The target was small ribosomal subunit protein bS6.

Target sequence: MEVRNYETVFIVTPVLNEGQVQETVEKFTQVLKENSADILSTEAWGLRKLAYPIQKKTTGYYFCLEFTGSGNIVDVLELAYRRDERIIRFLTTVLDKHAVDYNRRRRNGEMNQQKAAKETEAVAQ

Starting minibinder sequence: RRRLSREFREYISWLESRDPGLREAIRRIMKARDLDEALRIYERNGRGLSPSIVVAILDYAKEERQ

Here is the predicted structure of the unmutated complex.
Amino acid sequence: MEVRNYETVFIVTPVLNEGQVQETVEKFTQVLKENSADILSTEAWGLRKLAYPIQKKTTGYYFCLEFTGSGNIVDVLELAYRRDERIIRFLTTVLDKHAVDYNRRRRNGEMNQQKAAKETEAVAQ
Amino acid sequence: RRRLSREFREYISWLESRDPGLREAIRRIMKARDLDEALRIYERNGRGLSPSIVVAILDYAKEERQ
Repeated sequence: MEVRNYETVFIVTPVLNEGQVQETVEKFTQVLKENSADILSTEAWGLRKLAYPIQKKTTGYYFCLEFTGSGNIVDVLELAYRRDERIIRFLTTVLDKHAVDYNRRRRNGEMNQQKAAKETEAVAQ
Repeated sequence: RRRLSREFREYISWLESRDPGLREAIRRIMKARDLDEALRIYERNGRGLSPSIVVAILDYAKEERQ
């Protein structure tokens, strides 16, 4: 099985407290780790508006995991999302080399993006 | 009035020069109302982008609309 680079974006229901949200994120990092994935980054993108309401919610907490893995890892991950009522929506995509390069540069500070936003995300790790 | 990093803007320009089809996708992402919509545009048209790049584009575009 070839190894591929992925980003997975998932949206956590806004009714959870911070500890419950952290538990939710940890569950899916464990799903990845138990399936031999290598997690490169975990990012919180904050509370954001949904395109239309789900279960009366108009917002959700967006998270993005970047990881490498092979085989059926995406199928396993997405089944776990579908079975978890805390996950409103998700999207998993394979990254091409340009996206991988952008992510590496951004993690290394080579994109020279606004420091305040970057420092806030780093603290959240 | 400098809300976009020069390096990020140079990176976007480089991507567009390598894949001109991305120019239209990026324009549509900049006009998206929310990240959910922006990610749908990416999913259809965004070869060479990623969710991380999409959120960066959207956030910069929203700052300029302010």

Every structure and outcome described here came from a computational prediction, and none was measured in an experiment.

## Trial 1: P51E

Binder P51, in helix 4, rested against target E7, V9 and W45. The prediction was that P51E may render the binder far less potent at binding the target than the starting design. The variant could not be placed reliably, so its contacts were unknown. A likely cause was the negative charge, brought into a largely nonpolar patch and close to acidic target E7. The starting sequence remained the working design.

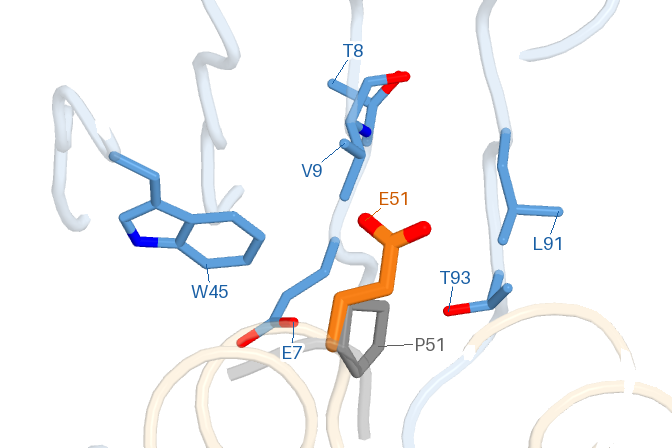
P51E laid onto the earlier design's pose, with the old side chain in gray, the new one in orange and target E7, V9 and W45 in blue. These views use one predicted model apiece and draw its polar contacts as dashes; a bond that most other predictions lack is treated as absent in the text.

## Trial 2: R33T

Binder R33 sat in a loop and made no lasting contact with the target. Bearing R33T, the binder was predicted to bind with about the same strength. T33 did not engage the target either, which probably explained the tolerance. Binder R40 picked up a contact with target Y52, but the edit was not kept.

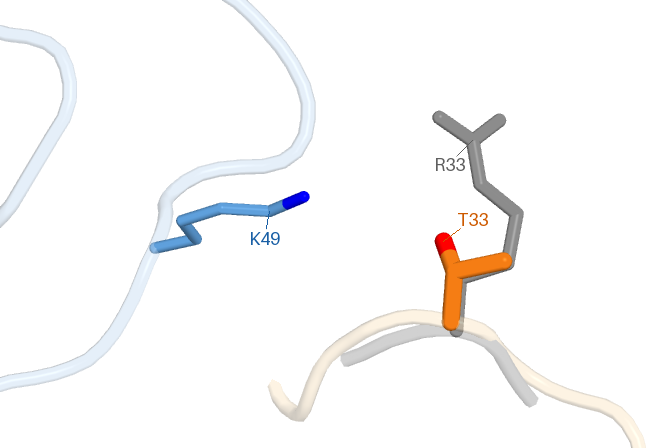
R33T, shown with target K49.

## Trial 3: L4H, D34T and V55L

Binder L4, in helix 1, had no regular partner on the target. Loop residue D34 lay against target K49 and A51, and V55, in helix 4, met target W45. On a quick pass, L4H, D34T and V55L together seemed to help predicted binding, and all three entered the working design.

H4 formed no stable contact, T34 retained only K49, and L55 stayed on W45. Elsewhere, binder R40 gained packing and a hydrogen bond with target Y52, while binder E7 left target M111. Leucine may have covered the tryptophan ring better than the shorter valine, or threonine may have settled the loop differently, but no single edit could be credited.

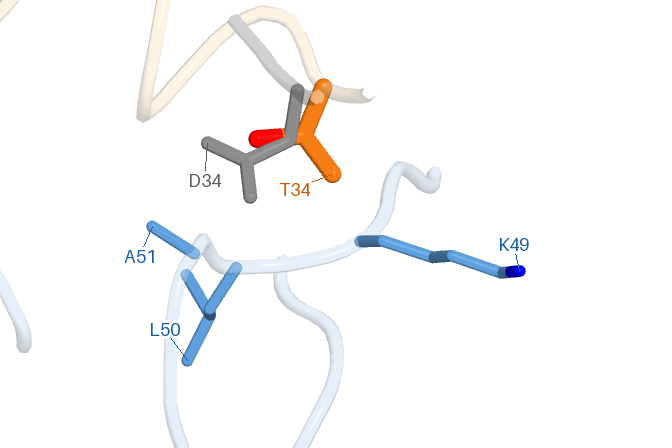
D34T beside target K49, L50 and A51.

## Trial 4: D36W

Binder D36, in helix 3, touched target L50 and A51, hydrogen-bonded to the A51 backbone and formed a salt bridge with target R89. In the modelled complex, the D36W variant bound less favorably than the working design and was set aside.

W36 spread across target I11, A51, Y62, R89, F90 and L91, but made neither polar link. Binder R40 also lost its hold on target Y52. Broader packing apparently did not repay the loss of well-placed polar interactions.

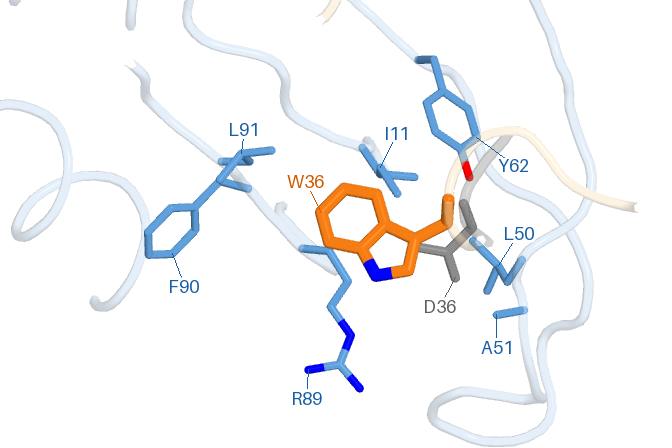
D36W among target I11, A51, Y62, R89, F90 and L91.

## Trial 5: D36P

D36P replaced the same binder aspartate, the partner of target L50, A51 and R89. Per the model, it probably lowered affinity by a large margin, and it was dropped.

P36 lay against target K49, L50 and A51 without the hydrogen bond or salt bridge. Packing was also lost between binder R40 and target Y52, and between binder P51 and target T93, although binder S50 gained a hydrogen bond to target E7. Like tryptophan, proline removed the polar links, and its rigid ring may also have disturbed helix 3.

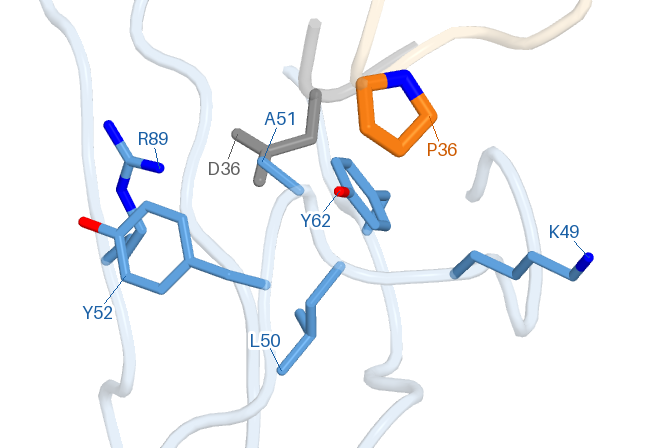
D36P with target K49, L50, A51 and R89.

## Trial 6: W14Y

Binder W14, in helix 1, leaned on target H98. The prediction suggested that W14Y may leave the binder about as potent at binding as the working design. Y14 still met H98, though binder Y11 lost its hydrogen bond to that residue's backbone. A smaller aromatic ring seemed sufficient here. The edit was not carried forward.

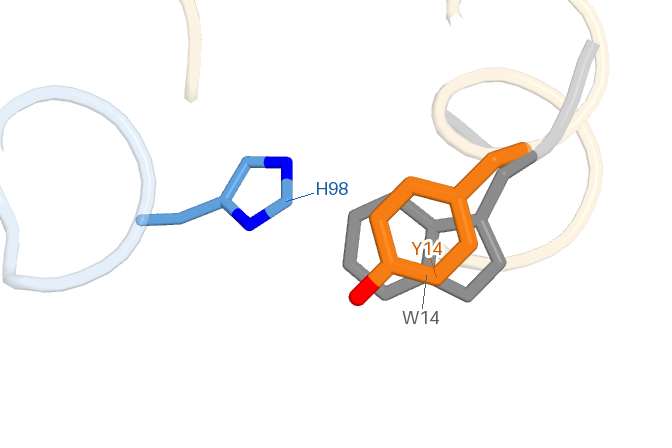
W14Y beside target H98, with the old binder laid onto the new pose.

## Trial 7: R1V

R1, at the binder's N-terminus, had no consistent target contact. With the R1V substitution, the binder was expected to bind with essentially unchanged strength. V1 found no partner either, so the charge at this end probably mattered little to the interface. The working design kept R1.

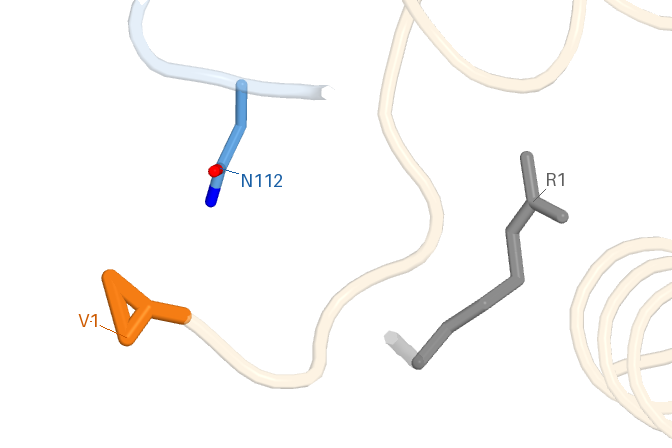
R1V and target N112, with the old binder laid onto the new pose.

## Trial 8: D36E, R40P and I53Q

Binder D36 linked target A51 and R89. Binder R40, also in helix 3, hydrogen-bonded to target Y52 and lay against both Y52 and the like-charged R89. Binder I53, in helix 4, touched target A99 and Y102. At first look, D36E, R40P and I53Q together seemed to hurt predicted binding badly, and none was kept.

E36 preserved the hydrogen bond and salt bridge, and Q53 still reached A99 and Y102. P40 fell out of contact, and binder L35 lost target R48. Proline within a helix was a plausible culprit, since it cannot donate a backbone hydrogen bond, but the longer acid at 36 or the polar residue at 53 could also have contributed.

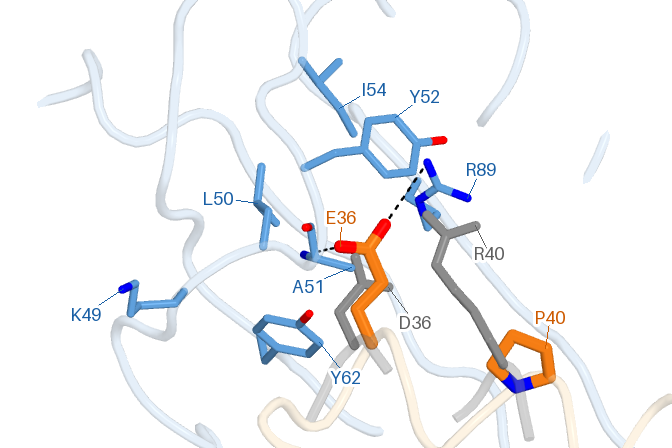
D36E and R40P with target A51, Y52 and R89.

## Trial 9: R40Q

R40Q alone replaced the binder arginine that engaged target Y52 and sat close to target R89. In the computed complex, this variant bound about as favorably as the working design and was not adopted.

Q40 only grazed target A51, Y52 and R89. Relief of the repulsion from R89 may have offset the lost Y52 interactions. This also suggested that losing the arginine's contacts was not enough to explain trial 8.

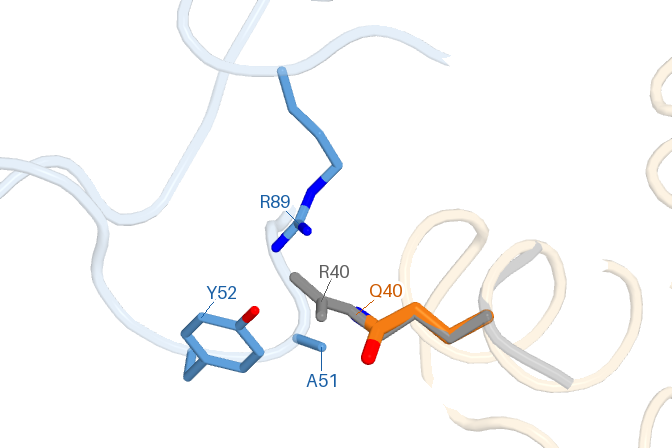
R40Q near target A51, Y52 and R89.

## Trial 10: Y11F, I53V and L55I

Binder Y11, in helix 1, hydrogen-bonded to the backbone of target H98 and touched target Y102 and M111. Binder I53 met target A99 and Y102, and binder L55 met target W45. According to the model, Y11F, I53V and L55I together probably lowered affinity, so the working design stood.

F11 contacted H98 and Y102 but lacked the hydroxyl for the hydrogen bond. V53 kept only Y102, and I55 stayed on W45. Binder E7 regained target M111, while binder L39 lost target L91. Several small losses of fit may have added up, though their shares could not be separated.

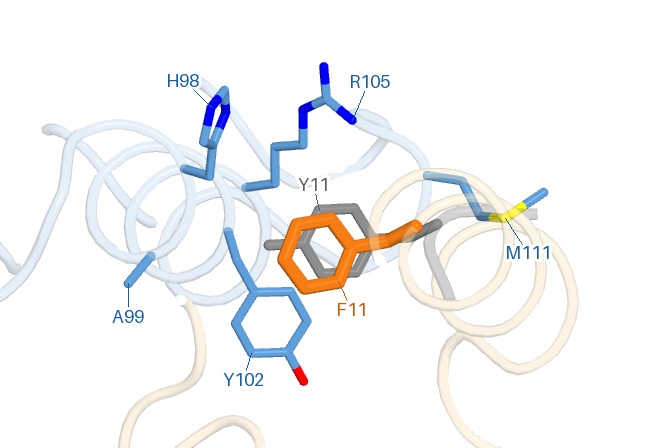
Y11F with target H98, Y102 and M111.

## Trial 11: P51L

In the working design, binder P51 sat against target E7, V9, W45 and T93. The model indicated that P51L may make the binder more potent at binding the target, and the edit joined the working design.

L51 left W45 but covered target strand residues E7, T8, V9, L91 and T93, and made a backbone hydrogen bond to E7. Binder S50 gained a hydrogen bond to target N103, while binder F8 lost target Y102 and binder I53 lost target A99. Leucine offered both a nonpolar side chain and the backbone NH that proline lacks. Glutamate had offered that NH too and fared badly, so the hydrophobic fit probably mattered.

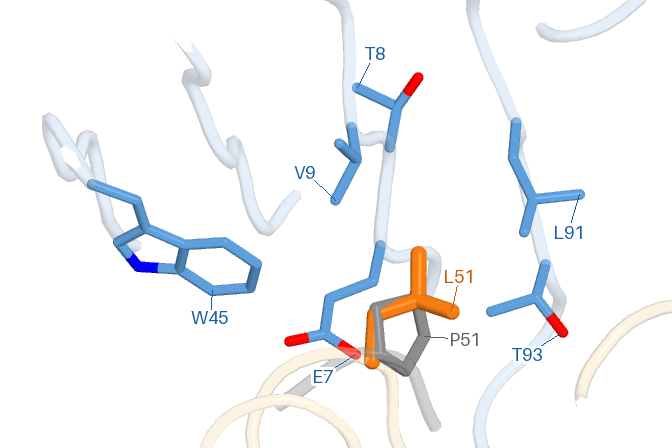
P51L with target E7, T8, V9, W45, L91 and T93.

## Trial 12: I53K

Binder I53 now touched only target Y102. Bearing I53K, the binder was predicted to bind less strongly, and the edit was discarded.

K53 still reached Y102. Binder W14 lost target H98 and binder L51 lost target T8, while binder S50 gained target A99 and binder D59 formed a salt bridge with target R48. These mixed shifts gave no clear explanation, although partly burying a charge may have been costly.

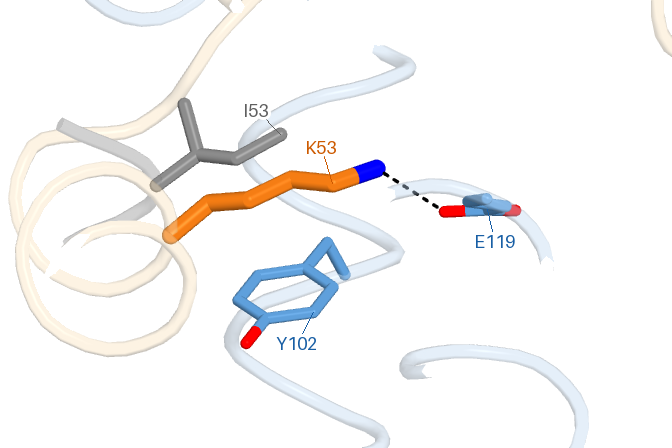
I53K with target Y102 and E119.

## Trial 13: Y42L

Binder Y42, in helix 3, lay on target L91 and T93 and hydrogen-bonded to T93. On a quick pass, Y42L seemed neutral for predicted binding, and it was not retained.

L42 merely brushed those two residues, while binder L39 gained a contact with target V9. Either the tyrosine contributed little, or the neighboring packing made up for its loss.

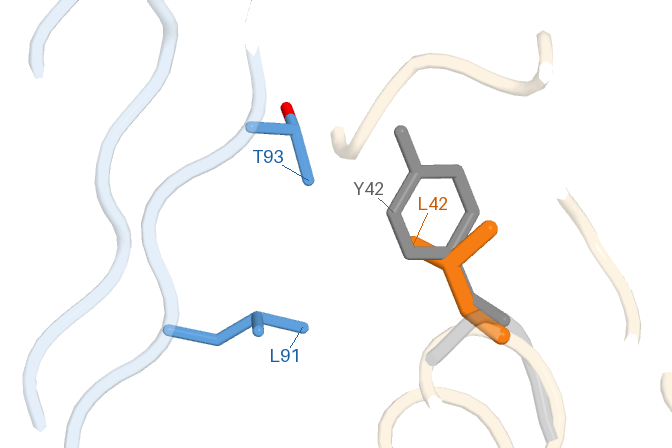
Y42L beside target L91 and T93.

## Trial 14: W14Y, I53A and K62R

Binder W14 touched target H98, binder I53 touched target Y102, and K62, in helix 4, had no lasting partner. In the modelled complex, the variant with W14Y, I53A and K62R bound about as favorably as the working design, which stayed unchanged.

Y14 added a hydrogen bond to its H98 contact, A53 still met Y102, and R62 remained unengaged. Binder Y11 traded packing on target M111 for H98 and A99, and binder E7 reached target R105. Position 53 seemed not to need bulk, unless the gains along helix 1 masked a cost.

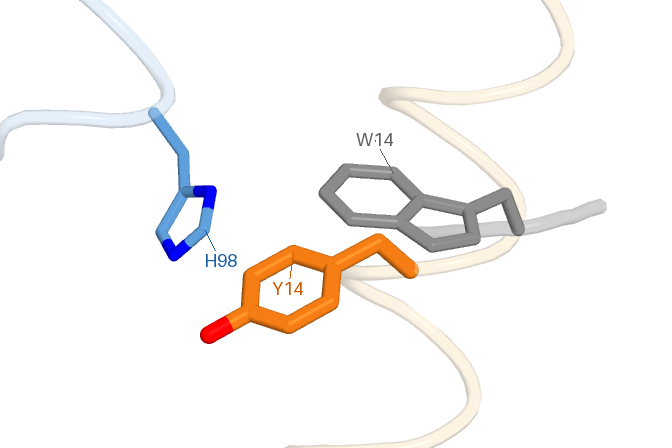
W14Y next to target H98.

## Trial 15: R2L

Binder R2, in the N-terminal loop, made only a glancing contact with target E119. Per the model, R2L probably did not alter affinity appreciably. L2 had no persistent contact, suggesting that the arginine's brush with the acid was worth little. The edit was left out.

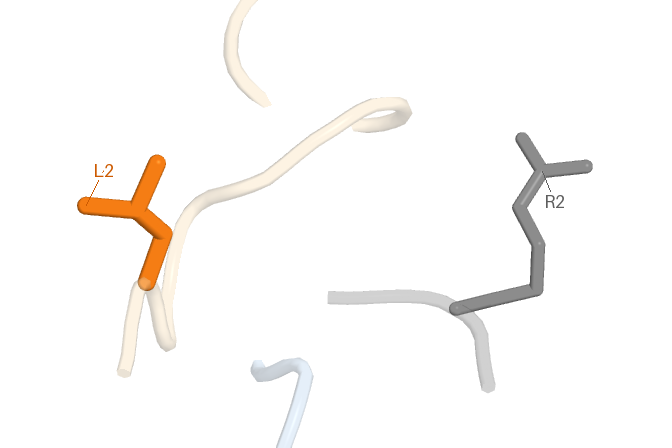
R2L, with the old binder laid onto the new pose and no target residue near enough to draw.

## Trial 16: R2N, R40D and I53F

Binder R2 skimmed target E119, binder R40 engaged target Y52 and R89, and binder I53 rested on target Y102. The prediction was that R2N, R40D and I53F together may leave the binder about equally potent at binding, and they were not taken up.

N2 made no stable contact, and F53 stayed on Y102. D40 gave up Y52 and formed a salt bridge with R89, while binder D36 exchanged its own bridge to R89 for a backbone hydrogen bond. Binder T34 lost target K49, and binder L51 lost target T8. The salt bridge had simply changed hands, which may explain the lack of a gain.

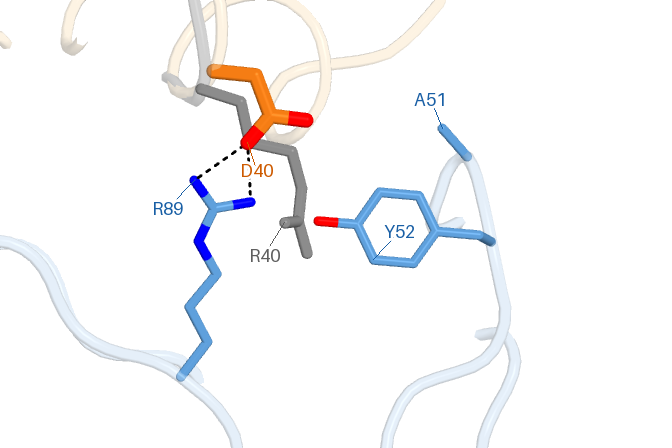
R40D with target A51, Y52 and R89.

## The final design and what the target wanted

The best design came from trial 11 and carried L4H, D34T, P51L and V55L. Its predicted binding was far better than that of the starting design, and its interface was modelled with confidence.

Final sequence: RRRHSREFREYISWLESRDPGLREAIRRIMKARTLDEALRIYERNGRGLSLSIVLAILDYAKEERQ

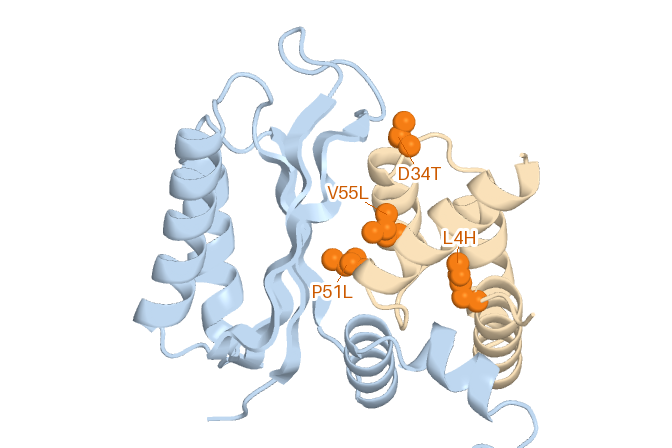
The whole final complex, with the target in pale blue, the binder in pale orange and the side chains that differ from the start as orange spheres.

The predictions favored nonpolar packing on the target's strands. Leucine at binder 51, against target V9, L91 and T93, was the only gain traced to a single edit. Binder L35, L39 and L55 extended that packing over target W45, Y62 and L91, although 35 and 39 were never edited and 55 changed only alongside other positions.

Around this patch, the predictions favored polar links, above all an aspartate at binder 36 reaching target R89 and the A51 backbone. Binder L51 and S52 also hydrogen-bonded to target E7. Against target H98 and Y102, the favored design had aromatic residues at binder 11 and 14 and a nonpolar one at 53, where size seemed flexible.

Binder positions 1, 2, 14, 33, 40 and 42 each tolerated the single edit tried there. The changes to avoid, by these predictions, were glutamate at 51, lysine at 53, tryptophan or proline at 36 and, less certainly, proline at 40.